The starting design was a 79-residue minibinder that lay with its first and third helices against a hemerythrin domain-containing protein from Chloracidobacterium sp. All structures and outcomes here were computed, and none was tested by experiment.

Target sequence: MKNIIELLDLHSDLESMFLTHQRALLRFEFPKALELLNDYERCLLVHMQDEENILIPIYEQQAVVERGGNARLLLDDHKRMCNILELFKEQIELLTTDDEPDTRLLMLLDREAFYKRLCTHHDMREQQYLYPKLDAILSDEEKAALLGRITTDFEIEAT

Starting binder: SDEDEILMLLSQINQVKDELMFKLQDNHPGLDIEDDKEMEGFFNSILENPDEEEEKLIEEAAKKIIKLYIKIYKIIKRR

Computed backbone of the complex, before any changes:
Amino acid sequence: MKNIIELLDLHSDLESMFLTHQRALLRFEFPKALELLNDYERCLLVHMQDEENILIPIYEQQAVVERGGNARLLLDDHKRMCNILELFKEQIELLTTDDEPDTRLLMLLDREAFYKRLCTHHDMREQQYLYPKLDAILSDEEKAALLGRITTDFEIEAT
Amino acid sequence: SDEDEILMLLSQINQVKDELMFKLQDNHPGLDIEDDKEMEGFFNSILENPDEEEEKLIEEAAKKIIKLYIKIYKIIKRR
């Protein structure tokens, strides 16, 4: 990995993990769906922490920030994503004891569709602002050093 | 498969929601679409007190979304 923009490949991996979680929901395998959601969340948190601790501080200090690319918006997105995942875990726990899970599952799937939309909009901010700006202002040596600190290979059960 | 169909229908619901939001924004060219708080306030005010055009757009989108939800629910029920 040579350029910051290549971190978009991690977004594809996370999206695939979330889809694997959703397929378990659709199969009514609710304890497994919760396990898969926890796995997704763990990998997502690592990725977001790398961005918040390594990339965003540089972006704030060295880049002219357009309104849609404000670092505050990126951080707010991360907080919203984490909060929503906690609500999903609560709903899945309720599904495991629900005698008639169909309505709760439908409502959860709708909220998960909203979550995926939020992730897409957030990923587009990073694709349009954060990653390209860092690629433009950092030398090849600086990019290599930063990418060496970032987790780019999740040891996960996304199969 | 049923799983693929449900995921596709959910994606179509999102697309209908996106088209509605785009049309509502079009009627308000002074709106800062990059300000999340301004956008949230804008949509909340429309939901509380839509004009005749906005009400029509919302009703059309709602009919499509309800039809898609009914399709999803039927698939879930037959499992």
């Amino acid at each position: 990995m040579k350029n910051i923009i290549e971190l978009l490949d991690l977004h594809s991996d996370l999206e695939s993990m979330f889809l694997t979680h959703q397929r378990a929901l659709l199969r009514f395998e609710f304890p497994k769906a919760l396990e898969l959601l926890n796995d997704y969340e763990r990998c997502l948190l690592v990725h977001m922490q790398d961005e918040e601790n390594i990339l965003i501080p540089i972006y704030e200090q060295q880049a002219v920030v357009e309104r849609g690319g404000n670092a505050r918006l990126l951080l707010d997105d991360h907080k919203r994503m984490c909060n929503i995942l906690e609500l999903f875990k609560e709903q899945i726990e309720l599904l495991t004891t629900d005698d008639e899970p169909d309505t709760r599952l439908l409502m959860l799937l709708d909220r998960e569709a909203f979550y995926k939309r939020l992730c897409t909009h957030h990923d587009m901010r990073e694709q349009q602002y954060l990653y390209p700006k860092l690629d433009a202002i950092l030398s090849d040596e600086e990019k290599a050093a930063l990418l060496g600190r970032i987790t780019t290979d999740f040891e996960i059960e996304a199969t | 498969s049923d799983e693929d169909e449900i995921l596709m229908l959910l994606s179509q619901i999102n697309q209908v929601k996106d088209e509605l939001m785009f049309k509502l924004q079009d009627n308000h060219p002074g709106l800062d679409i990059e300000d999340d708080k301004e956008m949230e306030g804008f949509f909340n005010s429309i939901l509380e007190n839509p004009d005749e055009e906005e009400e029509k757009l919302i009703e059309e989108a709602a009919k499509k979304i309800i039809k898609l939800y009914i399709k999803i629910y039927k698939i879930i029920k037959r499992r």

Helix 1 ran from the target's R23, L26 and R27 to its A113 and R117, while helix 3 covered the target's D102, L106 and D110. A loop and the start of helix 2 reached the target's R67, G68 and R125.

The first variant changed L to F at position 10 in helix 1, where leucine rested against the target's L109. Predicted binding was about the same. The ring also reached the target's D110 and A113, but the binder's N14 and Y69 lost some packing, which may have cancelled any gain. Leucine stayed.

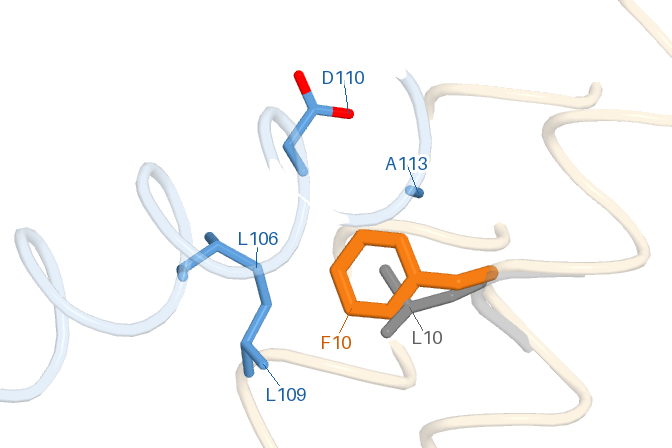
L to F at position 10, with the old side chain gray, the new one orange and target L106, L109, D110 and A113 blue. Dashes in these pictures mark polar contacts in a single prediction; only those that persist from model to model count as bonds in the text.

Next came L to Q at position 7, a helix 1 residue lying against the target's L26. This variant ranked far worse. It could not be placed reliably on the target, so its contacts are unknown; a polar amide probably made a poor partner for that leucine.

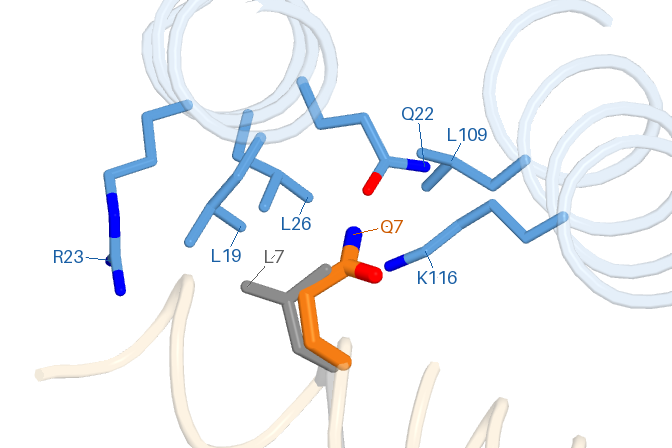
L to Q at position 7, overlaid on the earlier pose, with target L19, Q22, R23, L26, L109 and K116.

Further along helix 1, N14 hydrogen-bonded to the backbone of the target's A113 and touched both A113 and R117. Changing N to S at position 14 left the ranking essentially unchanged. Serine bonded to the target's R117 instead, apparently a fair exchange, and asparagine was kept.

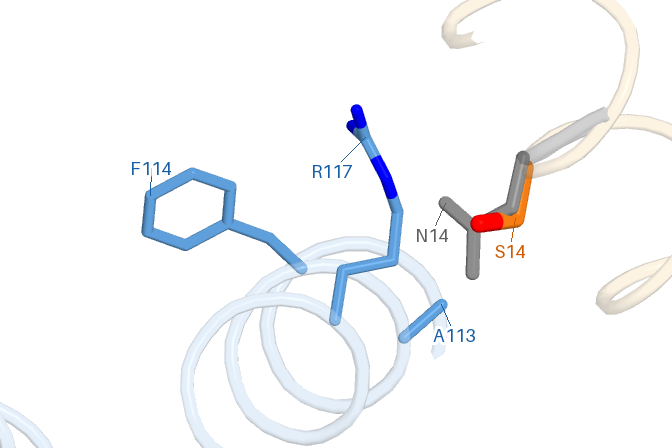
N to S at position 14, with target A113, F114 and R117.

In helix 3, Y69 lay against the target's L106 and D110 and hydrogen-bonded to the latter. The mutation of Y to H at position 69 came out ahead in the prediction and became the working design. Histidine kept the hydrogen bond without the packing, suggesting that a smaller ring served this acidic spot more comfortably.

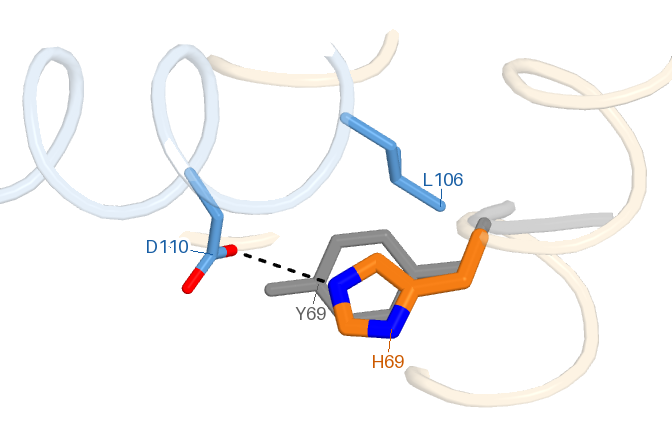
Y to H at position 69, with target L106 and D110.

That histidine, with its bond to the target's D110, was then replaced: H to K at position 69. Predicted binding was weaker. Lysine formed a salt bridge with D110, but contacts shifted elsewhere, including the loss of the bridge from the binder's E3 to the target's R23. A long, flexible cation may have suited the site less than a compact ring.

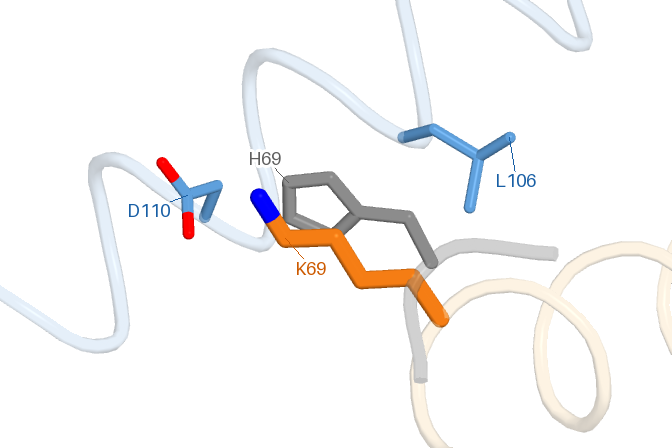
H to K at position 69, with target L106 and D110.

Back in helix 1, N to F at position 14 replaced the asparagine bonded to the target's A113 backbone. It was a poorer predicted binder. The ring touched the target's A113, F114 and R117 but offered no hydrogen bond, which both asparagine and serine had supplied, so polarity probably mattered here.

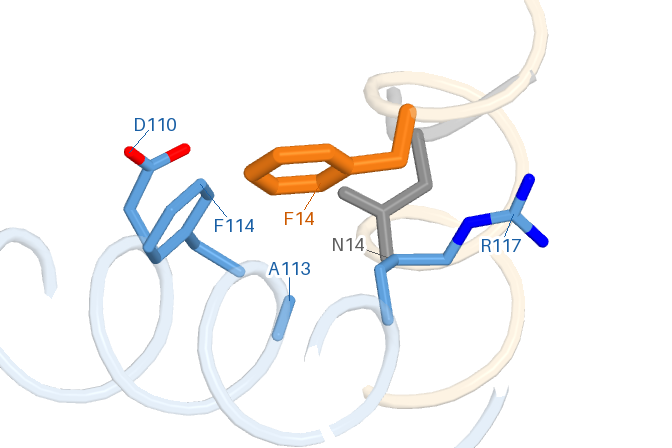
N to F at position 14, with target D110, A113, F114 and R117.

The following variant changed I to L at position 76, where helix 3 met the target's D102, L105 and L106. It ranked about level and was set aside. Leucine traded D102 for the target's F28 while keeping both leucines, so either isomer seemed to fit this greasy patch.

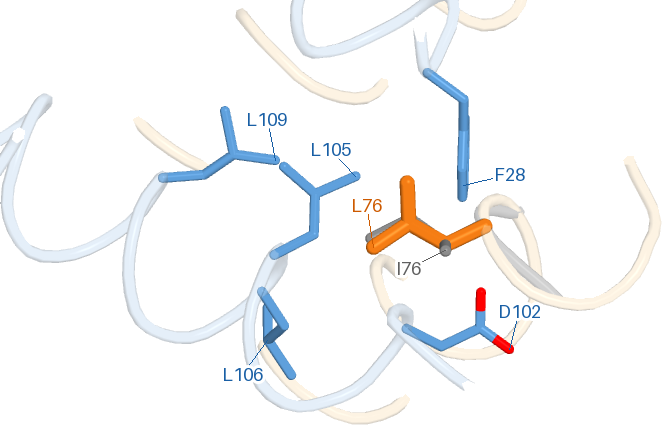
I to L at position 76, with target F28, D102, L105, L106 and L109.

In the loop, L to K at position 31 altered a residue with no lasting hold on the target. The prediction hardly moved. Lysine found no partner either, and although neighboring contacts rearranged, leucine remained.

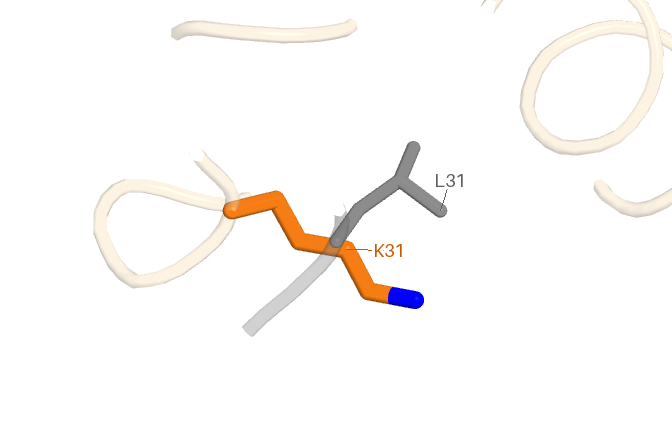
L to K at position 31, with no target residue near enough to show.

Next door, the binder's D32 touched the target's R67 and formed a salt bridge with it. With D to Q at position 32, the design was expected to be a stronger binder, and this became the working design. Glutamine itself made no consistent contact. However, the binder's E40 gained a bridge to the target's R80 and its L10 reached A113, while its E34 lost its hold on G68 and its bridge to R125. The benefit may have come indirectly, from the loop settling differently.

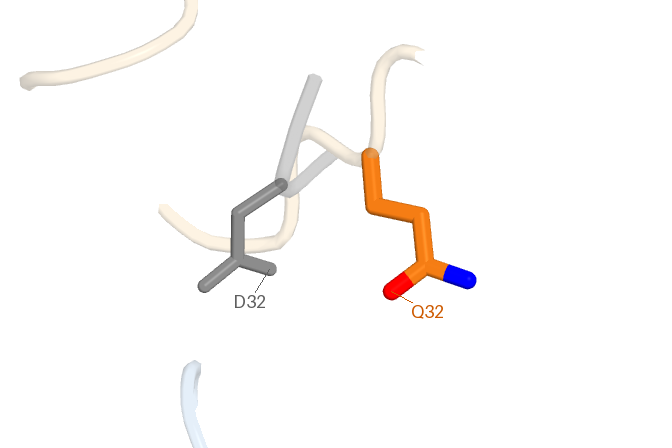
D to Q at position 32, with the old binder overlaid on the new pose and no target residue near enough to show.

On helix 3, Y to M at position 73 replaced a ring resting on the target's D102 and L106. The two versions ranked alike. Methionine covered the same residues, suggesting that the ring was dispensable, but tyrosine was retained.

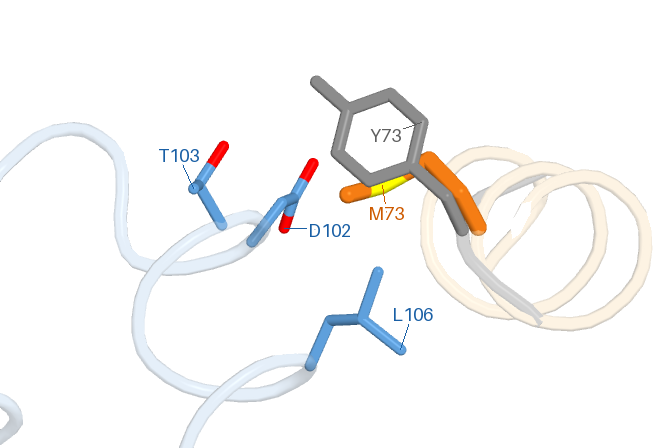
Y to M at position 73, with target D102, T103 and L106.

In helix 2, E to W at position 38 changed a residue that made no regular contact with the target. This variant came out behind in the prediction. Tryptophan also stayed off the target, and the contacts did not explain the decline.

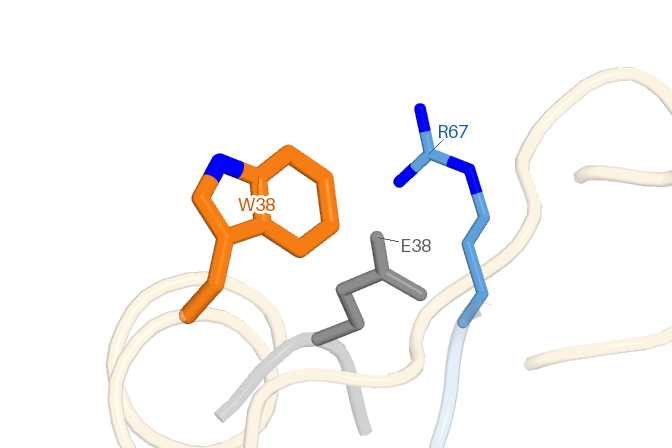
E to W at position 38, with target R67.

Near the start of helix 1, E3 formed salt bridges with the target's R23 and R27 and leaned against L26 and R27. Shortening it, E to D at position 3, gave weaker predicted binding. Aspartate kept the R27 bridge and the L26 contact but lost R23. The same charge, one carbon shorter, probably could not span both arginines.

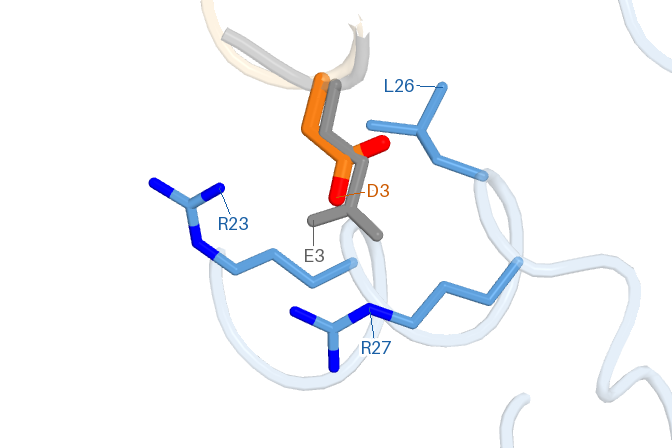
E to D at position 3, with target R23, L26 and R27.

Toward the other end of that helix, D to L at position 18 replaced an acid paired with the target's R117. The result was a far poorer predicted binder. Leucine touched R117 but could not balance its charge. The binder's N14 also lost its backbone hydrogen bond, and its L10 and I76 lost packing, so the salt bridge may have steadied a wider area.

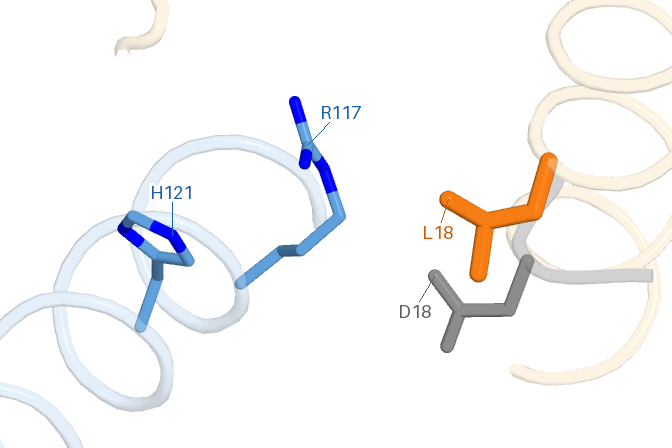
D to L at position 18, with target R117 and H121.

The binder's last residue, R79, lay against the target's F28. Changing R to N at position 79 made little difference to the ranking. Asparagine only grazed F28, suggesting that this contact contributed little, and arginine stayed.

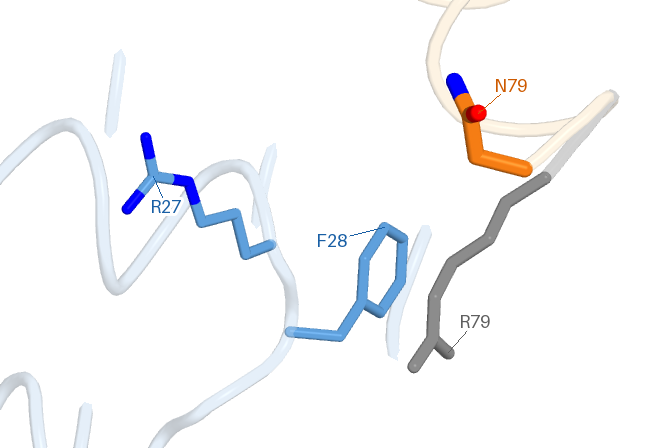
R to N at position 79, with target R27 and F28.

The same arginine beside the target's F28 was then mutated from R to W at position 79. Predicted binding was much weaker. Tryptophan reached the target's L26 as well as F28, but the binder's I76 came away from L105 and L106, and its L10 from A113. The rigid ring may have levered helix 3 off its patch.

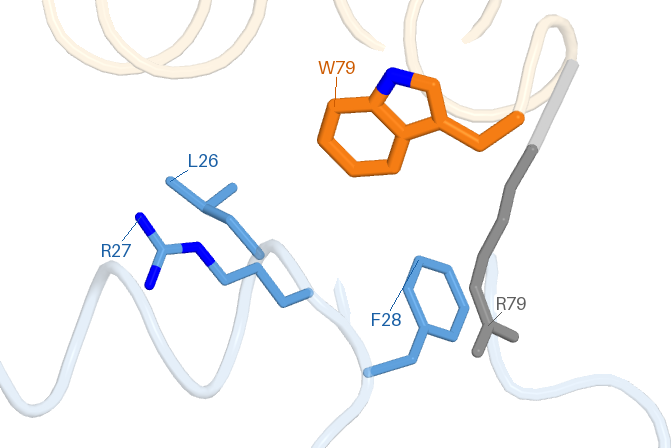
R to W at position 79, with target L26, R27 and F28.

At the start of helix 2, D36 only brushed the target's L118 and H121. The variant with D to F at position 36 ranked better and took over as the working design. Phenylalanine nestled among the target's F114, R117, L118 and H121, while the binder's L7 gained contact with Q22 and R23. The ring probably buried a largely nonpolar surface that aspartate had left unused. It also removed a charge that, in the starting design, sat close to the target's acidic D77.

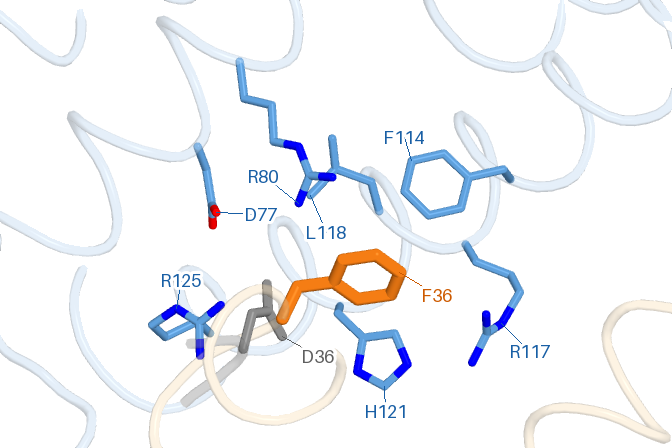
D to F at position 36, with target D77, R80, F114, R117, L118, H121 and R125.

In the loop, E34 lay against the target's R67 and G68 and made a backbone hydrogen bond with R125. The mutation of E to M at position 34 came out far behind in the prediction. Methionine lost those contacts and merely skimmed the target's R80, and the binder's L7 gave up Q22 and R23. Glutamate had probably helped seat the loop in these arginine-rich surroundings.

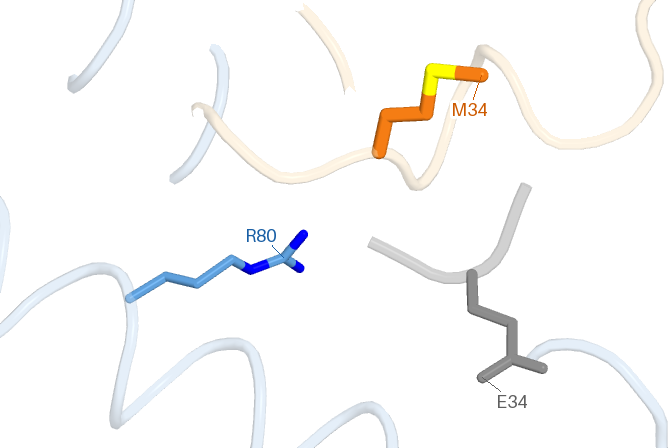
E to M at position 34, with the old binder overlaid on the new pose and target R80 shown.

In helix 1, K to R at position 17 changed a lysine that touched the target's R117 despite their like charges. Predicted binding stayed much as it was. Arginine bridged to the target's D110 and still touched R117, but also approached the positive R111, so attraction and repulsion may have balanced. Lysine was kept.

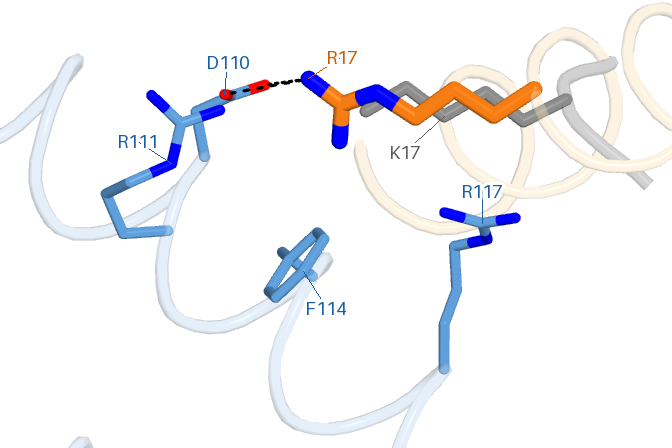
K to R at position 17, with target D110, R111, F114 and R117.

Also in helix 1, Q to E at position 12 altered a residue that did not engage the target. The ranking was about the same. Glutamate likewise found no partner, and the mutation was not carried forward.

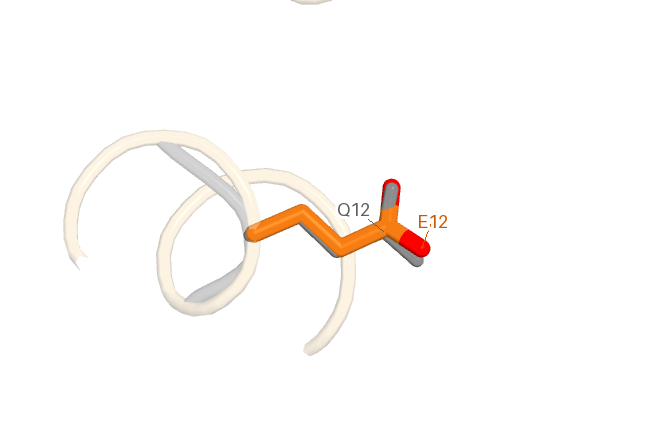
Q to E at position 12, with no target residue near enough to show.

The best design therefore carried Y to H at position 69, D to Q at position 32 and D to F at position 36. It ranked far better than the start, with a confidently predicted interface in which the binder's Q32 now hydrogen-bonded to the target's R67.

Final binder: SDEDEILMLLSQINQVKDELMFKLQDNHPGLQIEDFKEMEGFFNSILENPDEEEEKLIEEAAKKIIKLHIKIYKIIKRR

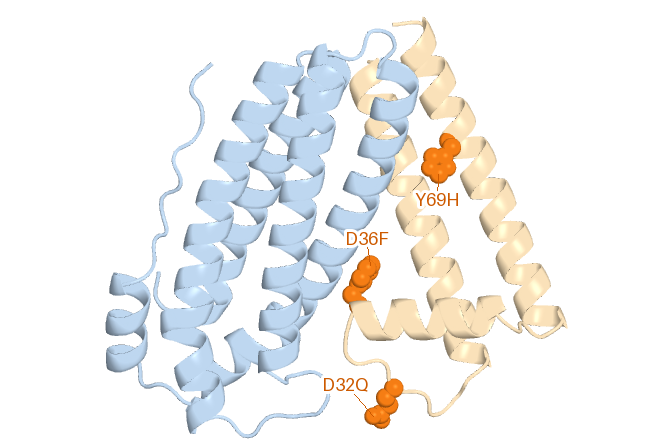
The final complex, with the target pale blue, the binder pale orange and the mutated side chains as orange spheres.

Against this target, the predictions favored nonpolar side chains on its hydrophobic patches: the binder's L7 against L26, phenylalanine at 36 against F114 and L118, and isoleucine or leucine at 76 against L105 and L106. Around these, they favored acids near the target's arginines, with a full-length glutamate at binder position 3 for R23 and R27, aspartate at 18 for R117, and glutamate at 34 near R67 and R125. Binder position 32 was an exception, preferring neutral glutamine. Compact hydrogen-bonding residues suited the rest, with histidine at 69 for the target's D110 and asparagine or serine at 14.

Binder positions 10, 12, 17, 31 and 73 tolerated the substitutions tried. The predictions argued against glutamine at 7, lysine at 69, shortening the acid at 3, hydrophobic replacements at 14, 18 and 34, and tryptophan at 38 or 79.